# Designing a minibinder for a DnaA C-terminal domain-containing protein

The target is a bacterial chromosomal replication initiator DnaA C-terminal domain-containing protein.

Target sequence: MKWFVPISTIPSIIHYLASELTEDVRQLESALIGVTAKSILLGEPIDLKLAESVTKNIIHQWKNITIDVIKNMVCKNYNISISDIVSSSRKKSIVRPRQIAIYLSRRYTDNSLQAIGRSFNRYHATALHSIGTIEQELKEKSPLQKHMEFFCQKLESGKF

Starting binder: MSRAERRRLEERELVQELFFEFLLENLGRMVRVYARQPERDKPEVLREIERRLREMQGAETVREYERARRRFERLMERLERR

Predicted starting complex, target first:
Amino acid sequence: MKWFVPISTIPSIIHYLASELTEDVRQLESALIGVTAKSILLGEPIDLKLAESVTKNIIHQWKNITIDVIKNMVCKNYNISISDIVSSSRKKSIVRPRQIAIYLSRRYTDNSLQAIGRSFNRYHATALHSIGTIEQELKEKSPLQKHMEFFCQKLESGKF
Amino acid sequence: MSRAERRRLEERELVQELFFEFLLENLGRMVRVYARQPERDKPEVLREIERRLREMQGAETVREYERARRRFERLMERLERR
């Protein structure tokens, strides 16, 4: 396959991606994967137009991520019910998926902590604690890192 | 076309394939390194990145490409330390 890369456009692409997606590492990673995949699949050159197209699609897809989508995805993966994930259960098999769902809701939706808490039948302070617990565990090179990467990839790809 | 000309054309094609693979593998690194630089340094960083990319794309042999690739790697390592 013959492909052409206009080198003069690469600095513009670097600047564009850095300025549009700097505040969200996951969106930046998705954009980079998308540019690569679309260039290969369609035989299109890597240029600013391709980067803009991919970036806009990613931003649009993230707008479709809701707390209910996240609840359903986590429940399906851990084989628990929606009533379980919002219940008062203190079983580790229920609490862990609930904490993960709360964390993902904070990361991928525009809902306030109060709104997230209400969706899980929790006070804002409990939702904040759950997020902190997950954030700390992600820093510690835990098995959670692989599970979280799986969920993030599903949400970002729109395969939920 | 002579045997030598055929081999040179084949090597240029290989270099172009290597460069495309390099871009796919390293675009993310360039964006992340660039985003972390102080705003006052960003224009110079882009110029340095562009220079290294032009050296790689313009290579006529794999050996020239590899030398240019190593210059790119040294630039990235320097910028990552800052």

All structures and outcomes here are computed predictions, not measurements.

## 1. Binder position 35

Does changing alanine 35 to glutamate raise binding over the reference, the best design so far?

Prediction: It doesn't; it lowers it. Ala35, in the binder's first helix, grazes target Ala18 and Thr22. The mutant has no reliable pose, but a longer, charged side chain may fit poorly here.

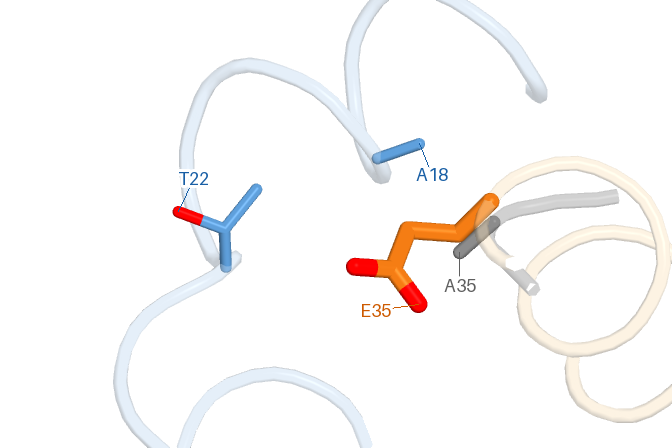
Alanine 35 to glutamate beside target Ala18 and Thr22, with the old side chain gray, the new one orange and target residues blue. Throughout, dashed lines are the polar contacts of just the one model drawn; a bond that most other predictions lack is treated as absent in the text.

## 2. Binder positions 46 and 53

Does binding rise after changing leucine 46 to valine and leucine 53 to alanine?

Prediction: No, it falls. From the second helix, Leu46 rests on target Pro11 and Ile14, and Leu53 on Ile7 and Ile10. Both substitutions remove hydrophobic bulk, which may explain why the mutant cannot be placed with confidence.

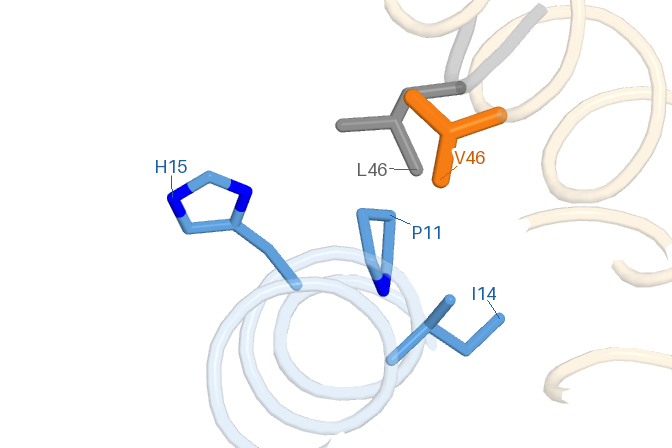
Leucine 46 to valine, with target Pro11, Ile14 and His15.

## 3. Binder positions 16 and 31

With glutamine 16 to leucine and valine 31 to isoleucine, is binding better, worse or the same?

Prediction: Better, and this mutant becomes the reference. Gln16 has no stable contact, whereas Leu16 brushes target Trp3 and Phe4. Ile31 keeps valine's partners, target Ile14, Leu17, Ala18 and Leu28, and may fill that greasy patch more fully. Binder Phe19 and Gln57 also add packing against target Val5. Either substitution could be responsible.

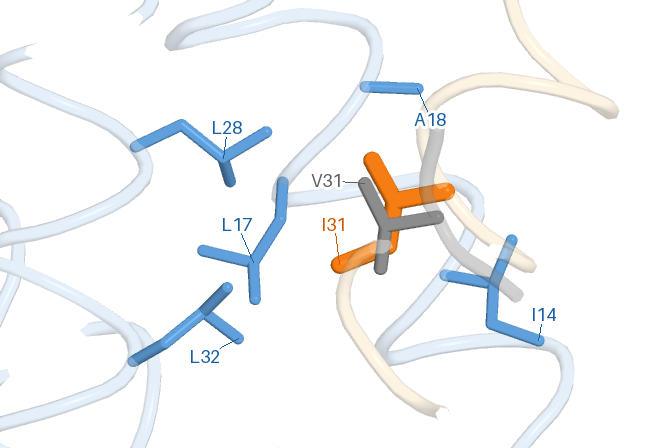
Valine 31 to isoleucine among target Ile14, Leu17, Ala18, Leu28 and Leu32.

## 4. Binder position 20

Is the phenylalanine 20 to aspartate mutant worse at binding than the reference?

Prediction: Yes, it is worse. Phe20 lies against target Trp3 and Ile46; Asp20 reaches only Trp3. Nearby, binder Phe19 loses target Val5, and binder Leu24 trades target Ile40 for Trp3. A short, charged group seems a poor substitute for a ring on this nonpolar surface.

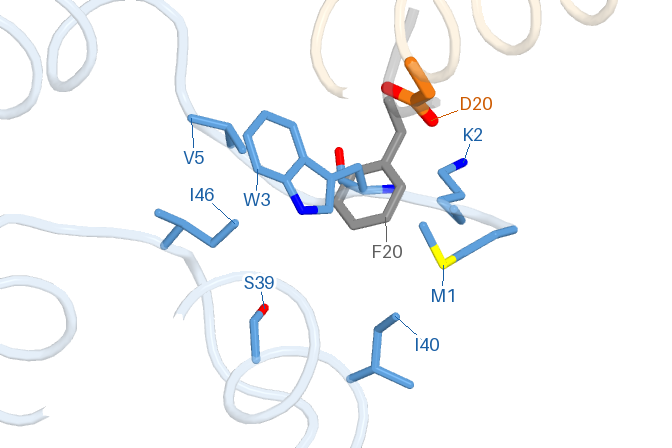
Phenylalanine 20 to aspartate, with target residues including Trp3, Val5, Ile40 and Ile46.

## 5. Binder positions 13 and 54

Do glutamate 13 to tyrosine and arginine 54 to tyrosine together raise binding?

Prediction: They don't; they lower it sharply. Glu13 only skims target Trp3, while Arg54 leans on target Ile7. Two flexible, charged side chains become bulky rings, but with no trustworthy pose the cause is unclear.

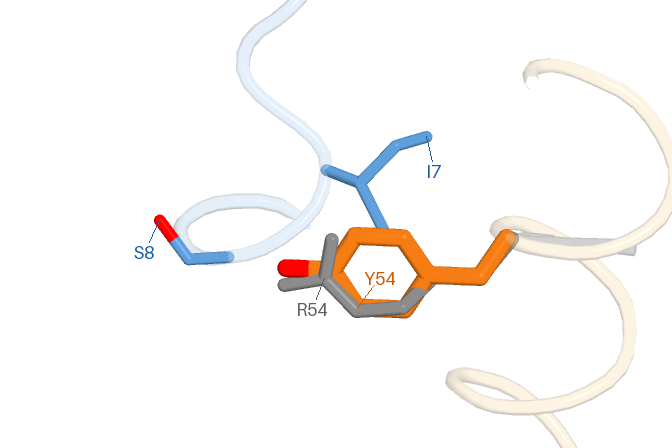
Arginine 54 to tyrosine beside target Ile7 and Ser8.

## 6. Binder position 50

Does binding rise after changing glutamate 50 to aspartate?

Prediction: No, it falls steeply. Glu50 sits against target Pro11, and the mutant finds no convincing pose. Aspartate keeps the charge but is one carbon shorter and less suited to a helix, so reach or helix stability may matter.

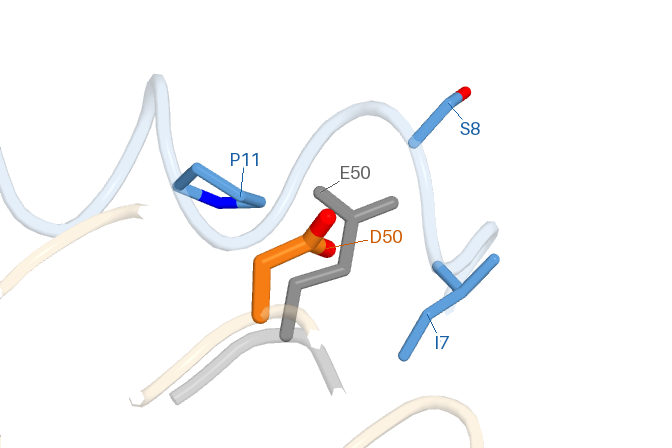
Glutamate 50 to aspartate near target Ile7, Ser8 and Pro11.

## 7. Binder positions 16 and 28

With leucine 16 to isoleucine and glycine 28 to leucine, is binding better, worse or the same?

Prediction: Much worse. Leu16 lightly touches target Trp3 and Phe4, and Gly28 just meets target Leu32. The mutant's placement is uncertain. Leucine may crowd a spot where glycine lets the helix approach closely, though isoleucine's branching could also contribute.

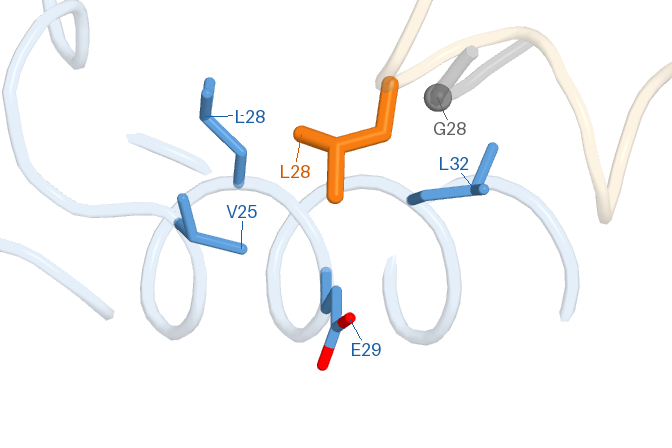
Glycine 28 to leucine, with target Val25, Leu28, Glu29 and Leu32.

## 8. Binder position 21

Is the glutamate 21 to tryptophan mutant worse at binding than the reference?

Prediction: No, it is far better, and becomes the new reference. Glu21 has no lasting contact, but Trp21 settles onto target Ile40, and binder Leu27 picks up target Ile13. The broad indole ring probably extends the hydrophobic interface.

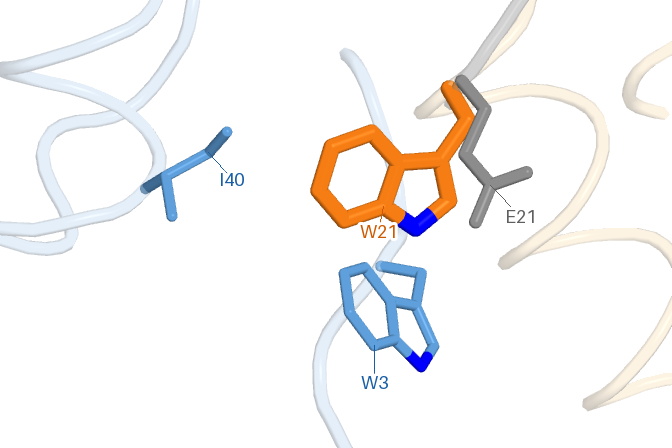
Glutamate 21 to tryptophan beside target Trp3 and Ile40.

## 9. Binder position 18

Does changing leucine 18 to glutamate raise binding?

Prediction: It doesn't; binding is essentially flat, and the reference stays. Neither side chain consistently touches the target, which likely explains why a charge is tolerated.

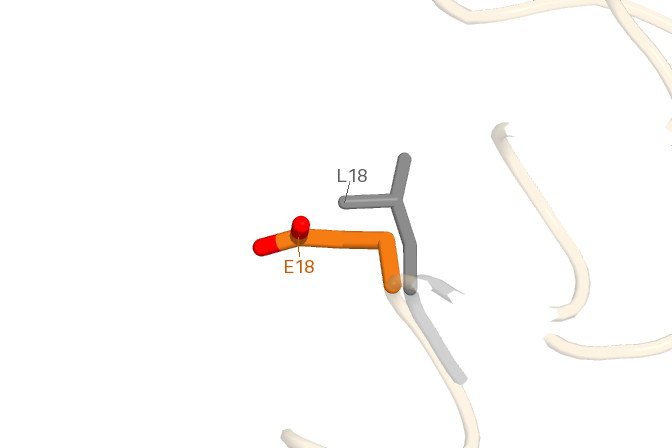
Leucine 18 to glutamate, with no target residue close enough to draw.

## 10. Binder positions 27 and 35

Does binding rise after changing leucine 27 to arginine and alanine 35 to valine?

Prediction: No, it drops a long way. Leu27 nestles against target Ile13 and Leu32, and Ala35 against Thr22. No dependable pose emerges. Arginine would bring charge into a hydrophobic patch, and valine adds bulk, so either could be at fault.

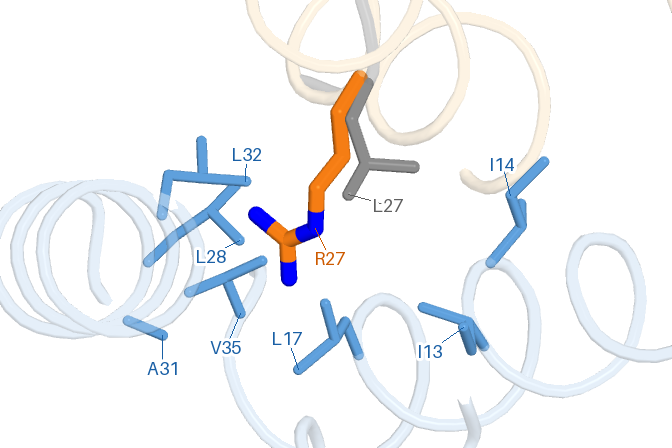
Leucine 27 to arginine, laid onto the earlier design's pose, with target residues including Ile13, Leu28 and Leu32.

## 11. Binder positions 19 and 50

With phenylalanine 19 to tyrosine and glutamate 50 to methionine, is binding better, worse or the same?

Prediction: Far worse. Phe19 covers target Val5 and Ile7, and Glu50 meets Pro11. The mutant has no clear pose. A hydroxyl may be unwelcome on that nonpolar patch, or the loss of Glu50 may again be costly.

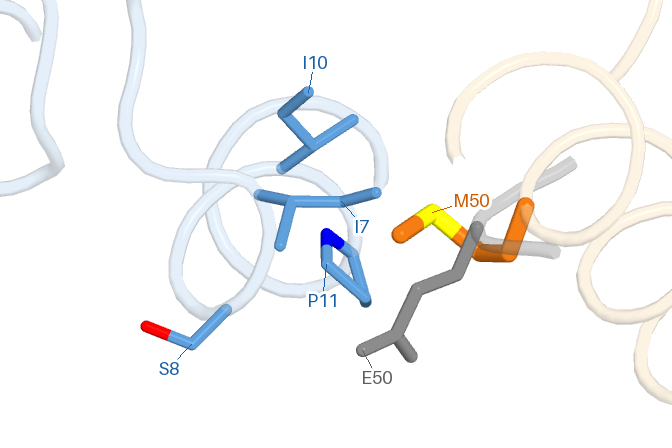
Glutamate 50 to methionine, with target Ile7, Ser8, Ile10 and Pro11.

## 12. Binder position 35

Is the alanine 35 to leucine mutant worse at binding than the reference?

Prediction: Yes, it is worse. Leu35 keeps target Thr22 and adds Ala18, but neighboring binder Tyr34 stops packing against target His15. Every larger residue tried here appears in a poorer mutant, suggesting that space is tight.

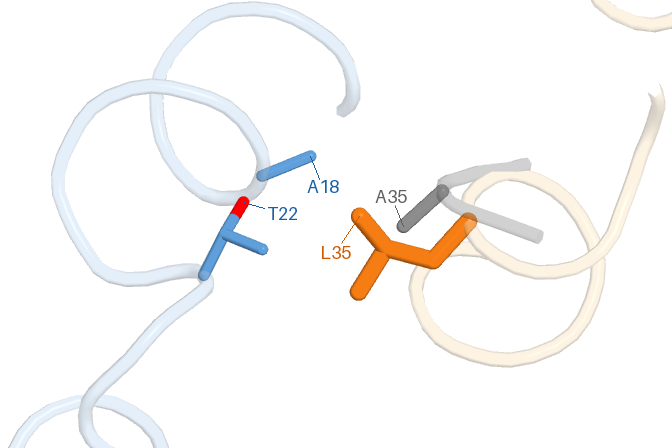
Alanine 35 to leucine beside target Ala18 and Thr22.

## 13. Binder position 24

Does changing leucine 24 to tyrosine raise binding?

Prediction: It doesn't; it lowers it greatly. Leu24 contacts target Thr36, Ile40 and Ile46, and Tyr24 misses Ile46. Binder Leu23 also loses target Ile10 and Ile46, and binder Leu27 loses target Ile13. The larger ring may prop the helix away from the surface.

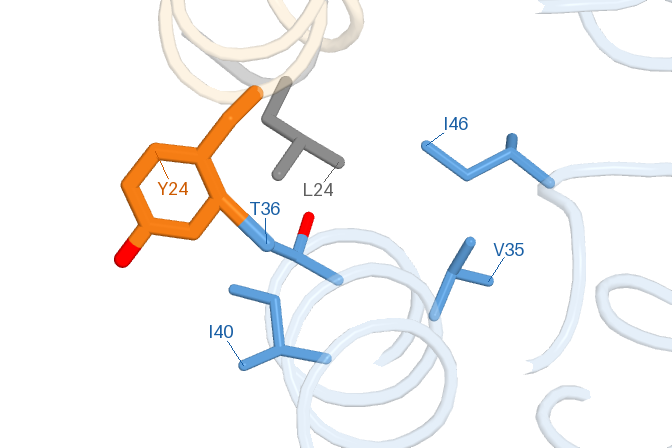
Leucine 24 to tyrosine among target Val35, Thr36, Ile40 and Ile46.

## 14. Binder position 20

Does binding rise after changing phenylalanine 20 to leucine?

Prediction: No, it falls heavily. Phe20 spans target Trp3 and Ile46, whereas the leucine mutant lacks a credible pose. Hydrophobicity alone seems insufficient; a flat aromatic ring may be needed.

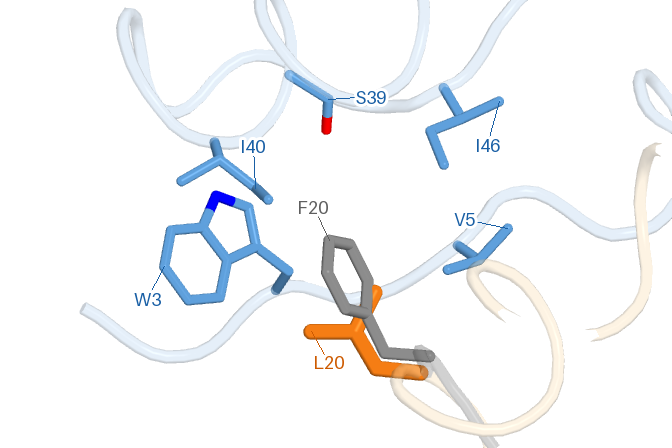
Phenylalanine 20 to leucine, with target Trp3, Val5, Ser39, Ile40 and Ile46.

## 15. Binder positions 49 and 54

With isoleucine 49 to leucine and arginine 54 to methionine, is binding better, worse or the same?

Prediction: Worse. Ile49 presses on target Ile14, which Leu49 scarcely reaches. Met54 keeps arginine's contact with target Ile7. Looser packing is a plausible cause, though the lost charge may also count.

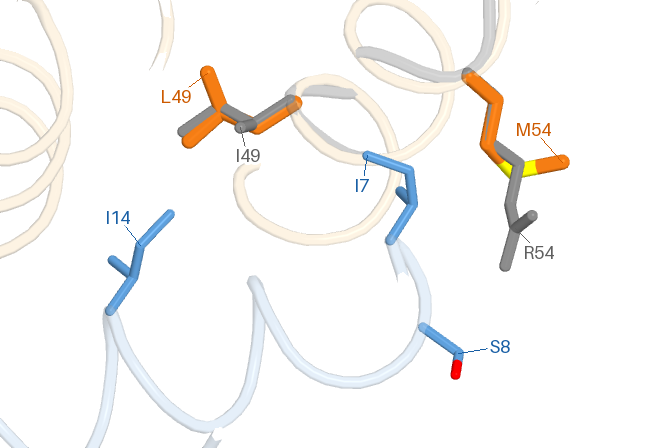
Isoleucine 49 to leucine and arginine 54 to methionine, with target Ile7, Ser8 and Ile14.

## 16. Binder positions 20 and 23

Is the mutant with phenylalanine 20 to tyrosine and leucine 23 to phenylalanine worse at binding than the reference?

Prediction: No, it is better, and both substitutions stay. Tyr20 retains target Trp3 and Ile46 and adds Met1, Phe4, Val5 and Ile40. Phe23 keeps leucine's partners, target Val5, Ile10 and Ile46. Binder Leu16 rests more firmly on target Trp3, while binder Leu27 loses target Ile13. The two rings probably cover this surface more completely, but their contributions cannot be separated.

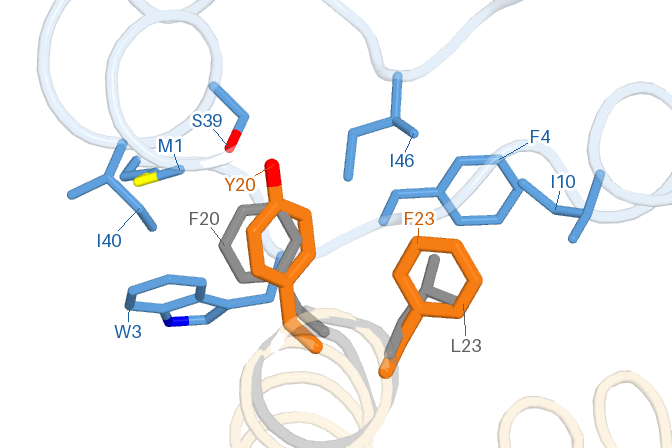
Phenylalanine 20 to tyrosine and leucine 23 to phenylalanine, with target residues including Trp3, Phe4, Ile10, Ile40 and Ile46.

## What does this target want from a binder?

The best design carries Leu16, Tyr20, Trp21, Phe23 and Ile31 and is predicted to bind far better than the starting binder.

Final binder: MSRAERRRLEERELVLELFYWFFLENLGRMIRVYARQPERDKPEVLREIERRLREMQGAETVREYERARRRFERLMERLERR

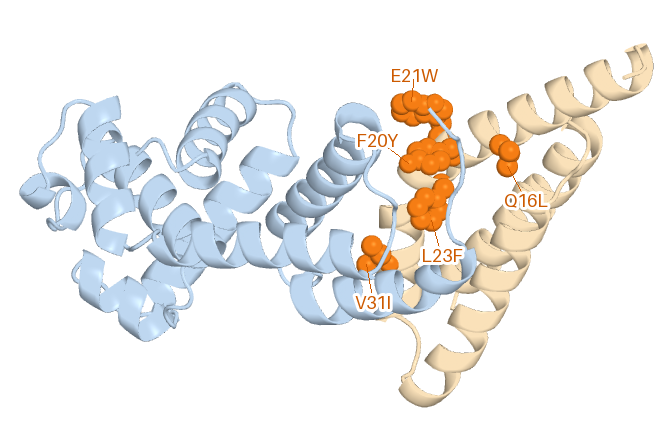
The final complex, with the target pale blue, the binder pale orange and side chains that differ from the start as orange spheres.

The predictions favor a largely hydrophobic face across two helices. Aromatic rings at binder positions 19, 20, 21 and 23 cover the region around target Trp3, Val5, Ile40 and Ile46. Aliphatic Leu24, Leu27 and Ile31 meet target Thr36, Leu32 and the patch around Ile14 and Leu17. On the second helix, Leu46, Ile49 and Leu53 cover target Ile7, Ile10, Pro11 and Ile14.

The models also favor keeping Glu50 against target Pro11. Two hydrogen bonds persist, though neither is tested by substitution: binder Tyr34 to target His15, and binder Gln57 to the backbone of target Val5.

The predictions argue against losing the ring at binder position 20, putting tyrosine at 24, or enlarging Ala35. Paired substitutions suggest, less firmly, avoiding bulk at 28, charge at 27 and smaller side chains at 46 and 53.